# Editing a nanobody against a TusA family sulfurtransferase

The target is a sulfurtransferase of the TusA family from Bacillota, possibly a single domain of the full protein.

Target sequence: MREIDARGLSCPEPVMQVNMALKAFPGEELKILVSEAHSYHNVEDLLKDKKIAYEGKELEEHYEIIARP

Starting nanobody (VHH): QVQLVESGGGSVQAGGSLRLSCAASGSTSSLGTMGWFRQAPGKEREGVAALNAFSGRTYYADSVKGRFTVSLDNAKNTVYLQMNSLKPEDTALYYCAATAIALTGALSVDDYAYWGQGTQVTVSA

Backbone model:
């Protein structure tokens, strides 16, 4: 599992980070950290569009997504 | 397309210090993680230190914690490795590496897309 720390990045940077990670680490599980709800929903939409299974949760100070390509 | 150029290598006595520099050029506007690796003769290339350029978080191999410090000058697109309390076992060819992806704990060779040519560090007993 590779961890992408996109906390503090503004839209569209978190989605760009996830796209790059999916290309660089094909088939690997990704843990994705984002700070804002907009980034969280945009990453969810990206994963849905690519038909990638994921689990997301809101934590106290950020959001976490585990993507299982 | 990113080019990485290391400098600052040399020979020192044990207990001495060196500062390595790695200047990045080309499409550098979104480099997310930069790291330092080393390869001693007859050994595999190993991760030494890494820095997430967005968060400023740093990561170190256990063998260098407390002695080495990685830092970044964003204005110059240059990452540094300050090496203090050097030991003969730190002798190696040191490589700078970079990726556009903002990774945590990026001390594996396959984390990185771009590599420099290396700079030699030799520590005498």
């Amino acid at each position: 599992m590779r961890e992408i720390d996109a906390r503090g990045l503004s839209c569209p940077e978190p989605v760009m980070q996830v796209n790059m990670a999916l290309k660089a680490f094909p088939g690997e599980e990704l843990k994705i950290l984002v700070s804002e709800a907009h980034s969280y929903h945009n990453v969810e939409d990206l994963l849905k569009d690519k038909k990638i299974a994921y689990e997301g949760k809101e934590l106290e100070e950020h959001y976490e997504i585990i993507a299982r390509p | 397309q990113v080019q990485l150029v290391e400098s600052g290598g040399g020979s020192v006595q044990a207990g001495g210090s060196l500062r390595l520099s790695c200047a990045a050029s080309g499409s550098t506007s979104s480099l997310g993680t930069m790291g330092w690796f080393r390869q001693a003769p007859g050994k595999e290339r190993e991760g030494v230190a890494a820095l997430n350029a967005f968060s400023g978080r740093t990561y170190y191999a256990d063998s260098v914690k407390g002695r080495f410090t990685v830092s970044l000058d964003n204005a110059k697109n240059t990452v540094y490795l300050q090496m203090n309390s050097l030991k003969p076992e730190d002798t190696a060819l040191y490589y700078c590496a970079a990726t556009a992806i903002a990774l945590t704990g990026a001390l594996s060779v396959d984390d990185y897309a771009y590599w420099g040519q290396g700079t030699q560090v030799t520590v005498s007993a």

The site on the target spans a strand running from Arg2 to Asp5, a loop carrying Arg7 and Leu9, and a helix bearing Gln17, Met20 and Ala21, with Phe25 just beyond. The binder meets it through CDR2 and CDR3. Numbering is sequential along each chain and follows no antibody scheme. Every structure and outcome here is computed, and none is measured.

## 1. A100V

A100V ranks about level with the starting design. In CDR3, valine keeps alanine's backbone hydrogen bond to target Gln17 and its packing against Met20. The added methyl groups find no new partner, and the start remains the working design.

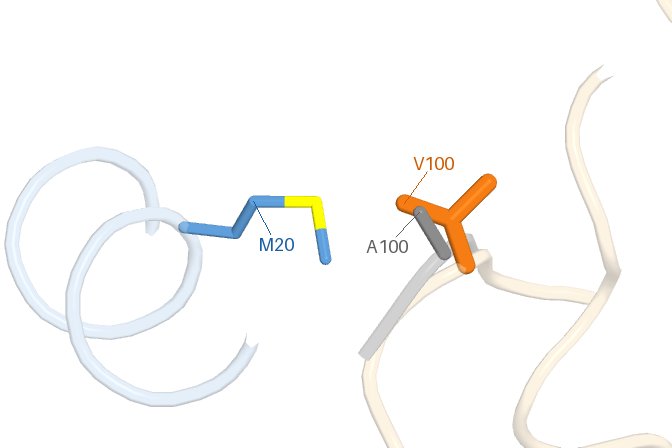
A100V beside target Met20, with the old side chain in gray, the new one in orange and the target in blue. Here and below, any dashes link polar atoms that lie close in one sampled model; the text counts only contacts that most of the models share.

## 2. S30E

S30E leaves the score essentially unchanged. Neither serine nor glutamate at this CDR1 position makes a lasting contact with the target, so the new charge appears to have little to act on. Ser30 stays.

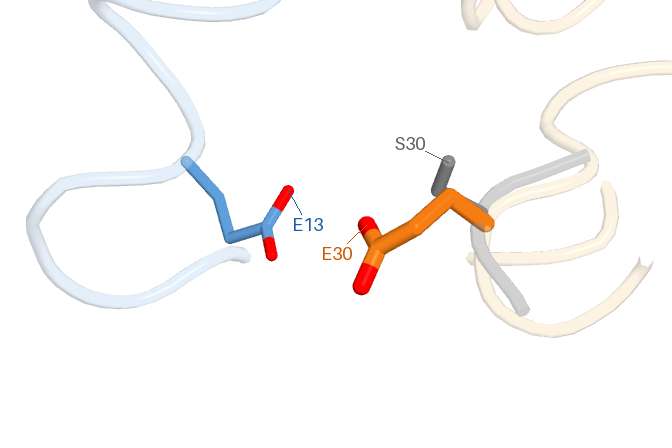
S30E, shown with target Glu13.

## 3. A100H

A100H is expected to help, and it enters the working design. Like alanine, histidine bonds through its backbone to target Gln17 and rests against Met20. Its flat ring may cover the methionine better, but the partners are the same and do not themselves explain the gain.

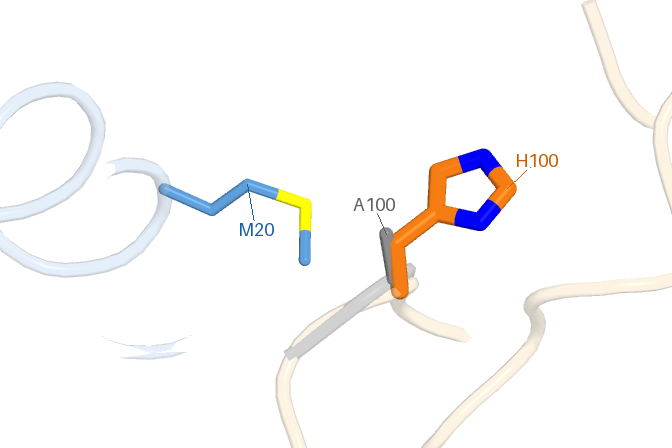
A100H next to target Met20.

## 4. S55T

The S55T mutant scores on a par with the working design. Both serine and threonine at this CDR2 position only graze target Asp5 and Arg7, and the edit is not kept.

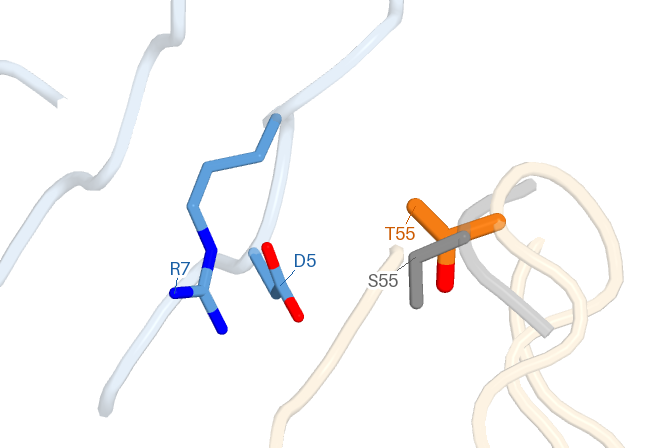
S55T with target Asp5 and Arg7.

## 5. H100I/I101E

H100I/I101E is far less likely to bind, by the model. In the working design, binder His100 contacts target Gln17 and Met20, while binder Ile101 lies against Met20, Ala21 and Phe25. The mutant cannot be placed reliably on the target. Burying a carboxylate on that nonpolar patch would plausibly be costly, though the two edits cannot be separated here. Both are dropped.

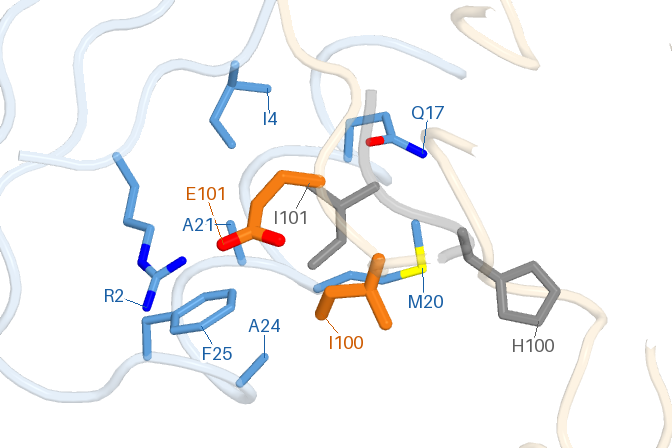
H100I/I101E among target residues including Gln17, Met20, Ala21 and Phe25.

## 6. R57K

R57K makes no appreciable difference to the ranking. In CDR2, Arg57 forms a salt bridge with target Asp5 while sitting near the positive charge of target Arg7. Lysine loses the bridge and remains near that like charge, which suggests the bridge contributes little overall. Arginine is retained.

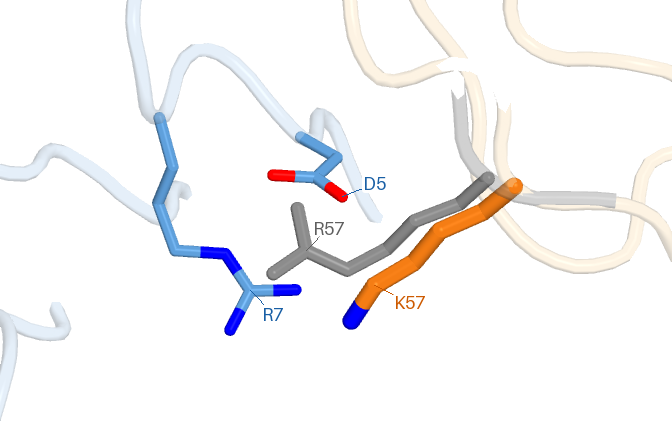
R57K near target Asp5 and Arg7.

## 7. H100T

H100T scores below the working design. Threonine preserves the backbone hydrogen bond to target Gln17 but gives up histidine's packing against Met20. Since alanine and valine both keep that packing, size alone seems not to be the problem, and the hydroxyl may be a poor neighbour for methionine. His100 stays.

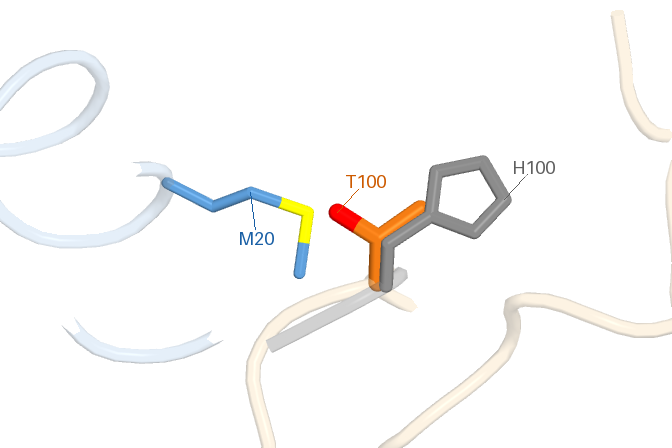
H100T beside target Met20.

## 8. I101N

I101N ranks far worse and is discarded. Isoleucine's contacts with target Met20, Ala21 and Phe25 give way to a complex with no dependable predicted arrangement. This single edit shows how sensitive binder position 101 is. Asparagine is not much smaller, so the likely trouble is a polar amide facing a surface that offers it little hydrogen bonding.

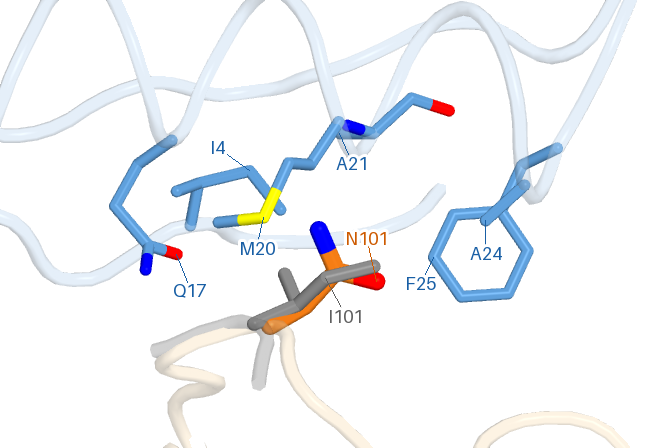
I101N with target Met20, Ala21, Phe25 and their neighbours.

## 9. S55Y

S55Y is inferior by the score. Where serine only brushes the target, tyrosine lies against Asp5, Arg7 and Gly8 and hydrogen-bonds to the Arg7 backbone. These added contacts do not explain the decline, and they show that touching more of the target need not improve a design. The binder keeps Ser55.

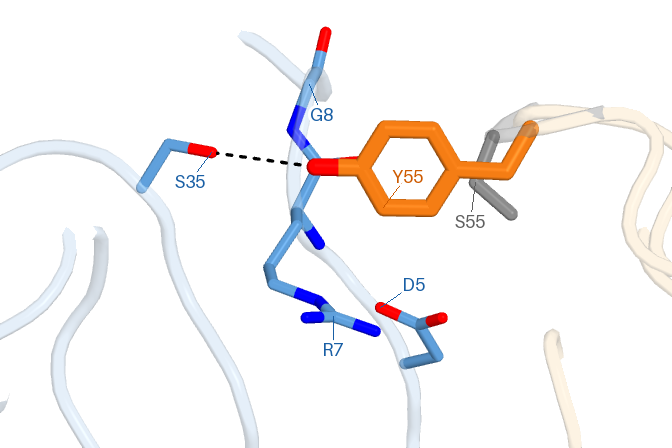
S55Y with target Asp5, Arg7, Gly8 and Ser35.

## 10. I101F

I101F is expected to hurt badly. The model no longer settles on a binding mode, so no replacement can be described for isoleucine's packing against target Met20, Ala21 and Phe25. Phenylalanine is also hydrophobic, which suggests that the patch selects for shape as well as polarity and may not accommodate a large, rigid ring. Ile101 remains.

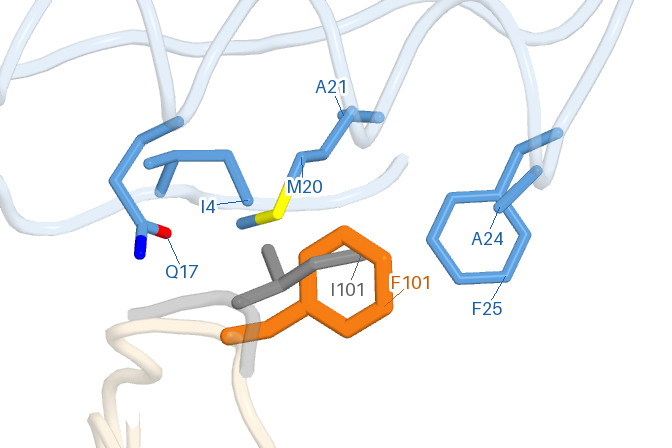
I101F amid target residues including Ile4, Met20, Ala21 and Phe25.

## 11. N52V

With N52V, the ranking hardly moves. Asn52 in CDR2 hydrogen-bonds to the backbone of target Asp5, whereas valine only skims that residue. Binder Thr104 meanwhile gains packing against Asp5, perhaps offsetting the loss. The edit is not carried forward.

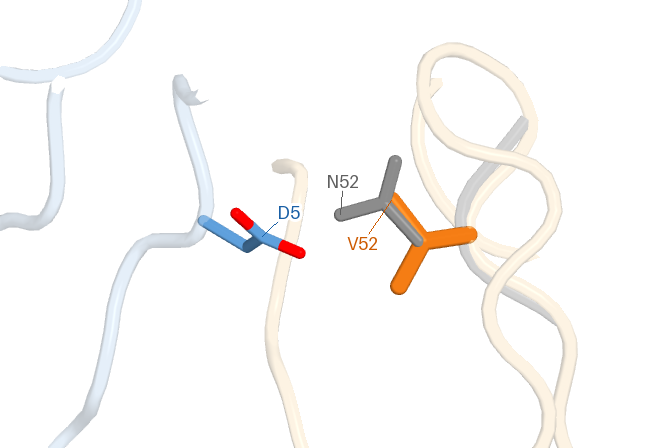
N52V beside target Asp5.

## 12. T104N

T104N scores far above the working design and is adopted. Thr104 in CDR3 pairs backbone to backbone with target Glu3, and also hydrogen-bonds to and packs against that residue. Asparagine keeps all of this and adds hydrogen bonding and packing with target Asp5. Its amide reaches farther than threonine's hydroxyl, which probably lets it span the neighbouring acidic residues on this face of the strand.

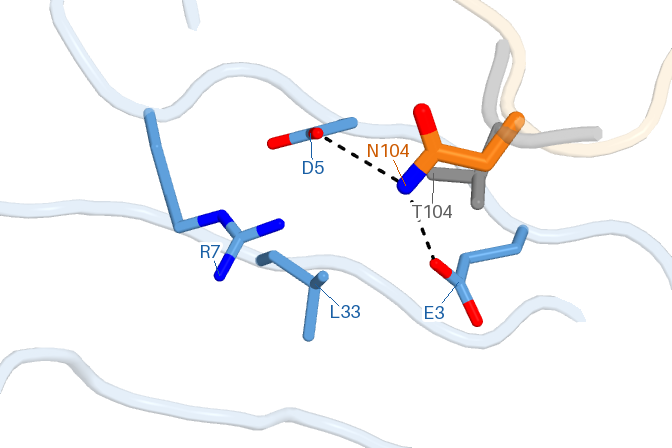
T104N with target Glu3, Asp5, Arg7 and Leu33.

## 13. F54R/A102I

F54R/A102I is superior by the score, and both edits join the working design. In CDR2, Phe54 had rested on target Leu9, while arginine makes only glancing contact with Leu9 and Glu13. In CDR3, Ile102 retains alanine's backbone hydrogen bonds with target Asp5 and Gln17 and adds packing against Asp5, Leu9 and Gln17.

Nearby, binder Leu103 gains contact with target Ile4, and binder Asn52 shifts its hydrogen bond from the backbone of Asp5 to the side chain. Isoleucine may take over the covering of Leu9 from phenylalanine, but neither edit is tested alone, so the gain belongs to the pair.

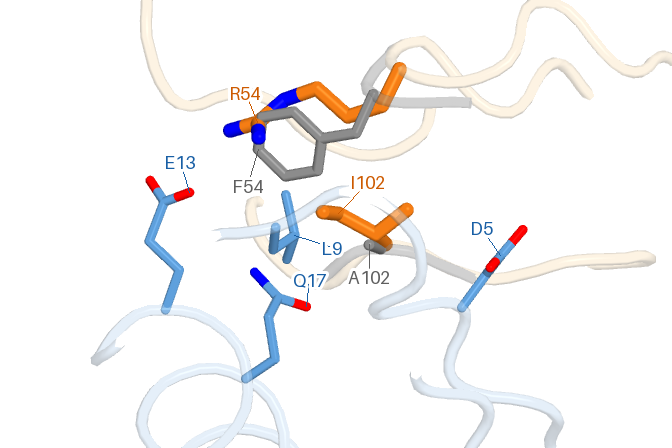
F54R/A102I with target Asp5, Leu9, Glu13 and Gln17.

## 14. H100Y

H100Y is about as likely to bind as the working design, by the model. Tyrosine reproduces the backbone bond to target Gln17 and the contact with Met20, consistent with either flat ring serving here. Histidine is kept.

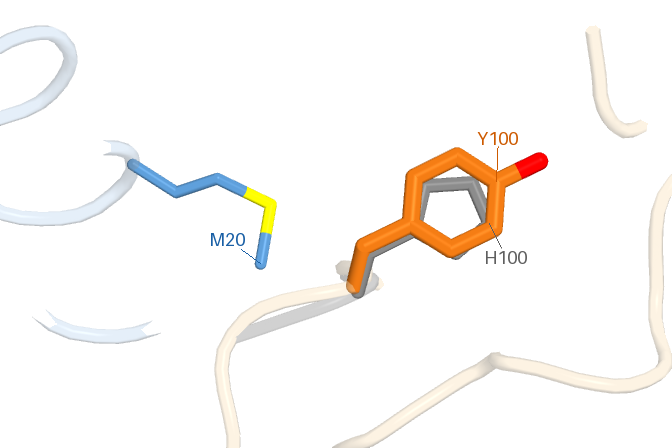
H100Y next to target Met20.

## 15. R54K

R54K ranks alongside the working design, which stays as it is. Arginine's faint contacts with target Leu9 and Glu13 fade with lysine, and their loss appears to cost little.

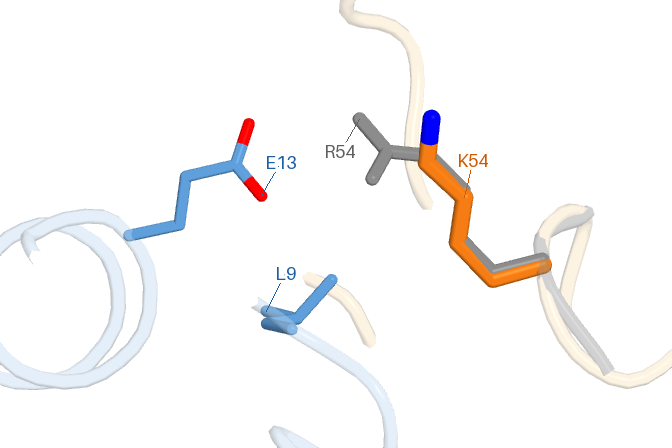
R54K with target Leu9 and Glu13.

## 16. R54S

For R54S, the score is again about the same. Serine lightly touches target Arg7 and Leu9, where arginine grazed Leu9 and Glu13. Neither length nor positive charge seems necessary at binder position 54, which hints that Ile102 matters more in the earlier pair. Arg54 is left in place.

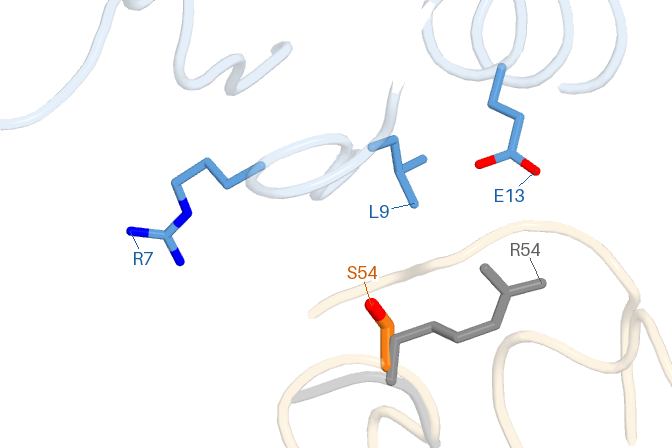
R54S with target Arg7, Leu9 and Glu13.

## 17. I102Y/L103N

I102Y/L103N ranks far worse, and neither edit is kept. Tyr102 holds the backbone hydrogen bonds and still meets target Leu9 and Gln17, but loses isoleucine's packing against Asp5. Leu103 had nestled against target Ile4 and Phe25, whereas asparagine only skims them, along with Arg2 and Glu3. Binder Asn52 also loses its bond to Asp5. Lost hydrophobic contact at 103 and a poorly fitting ring at 102 are both plausible causes, and this mutant cannot distinguish them.

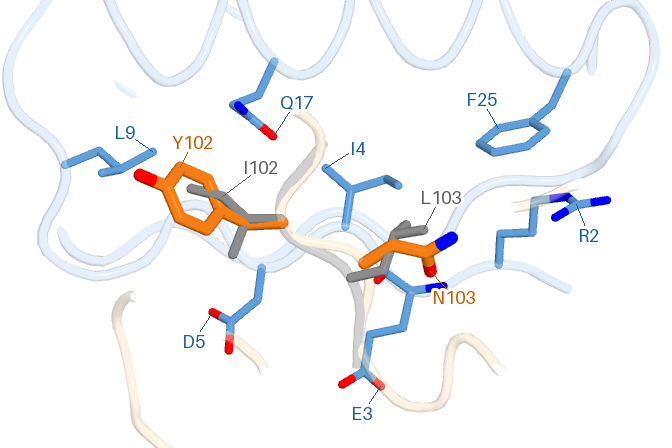
I102Y/L103N among target residues including Ile4, Asp5, Leu9, Gln17 and Phe25.

## The final design and what the target favors

The best design combines F54R/A100H/A102I/T104N and ranks far better than the start, with a confidently predicted interface.

Final sequence: QVQLVESGGGSVQAGGSLRLSCAASGSTSSLGTMGWFRQAPGKEREGVAALNARSGRTYYADSVKGRFTVSLDNAKNTVYLQMNSLKPEDTALYYCAATHIILNGALSVDDYAYWGQGTQVTVSA

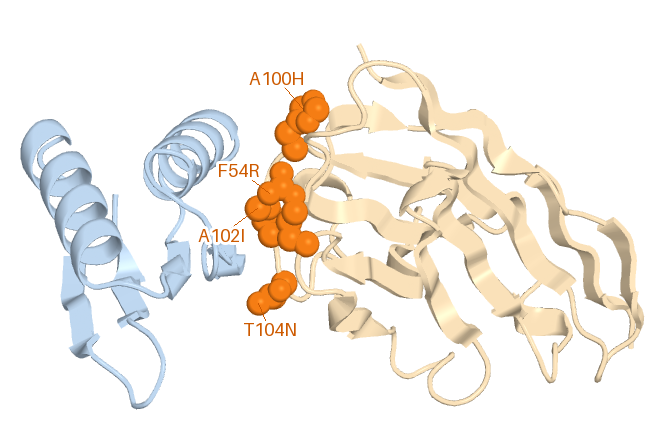
The final complex, with the target in pale blue, the binder in pale orange and the side chains that differ from the start as orange spheres.

The predictions favor an interface carried by binder positions 100 to 104 in CDR3, whose backbone pairs with the target strand at Glu3 and Asp5 and bonds to Gln17 on the helix. At 100, they prefer a histidine or tyrosine ring against target Met20. At 101, they favor isoleucine on the patch formed by Met20, Ala21 and Phe25. Aliphatic side chains appear to suit 102 and 103, with isoleucine meeting target Leu9 and leucine meeting Ile4 and Phe25, although that evidence comes from paired edits. At 104, asparagine engaging both Glu3 and Asp5 brings a large predicted gain.

Around this core, binder Asn52 hydrogen-bonds to target Asp5, and the untested binder Asp111 forms a salt bridge with target Arg2. Binder Arg57 no longer shows its salt bridge, and positions 30, 52, 54 and 57 all tolerate the single edits tried. The predictions argue against threonine at 100, tyrosine at 55, tyrosine at 102 combined with asparagine at 103, and polar or bulky aromatic replacements for Ile101.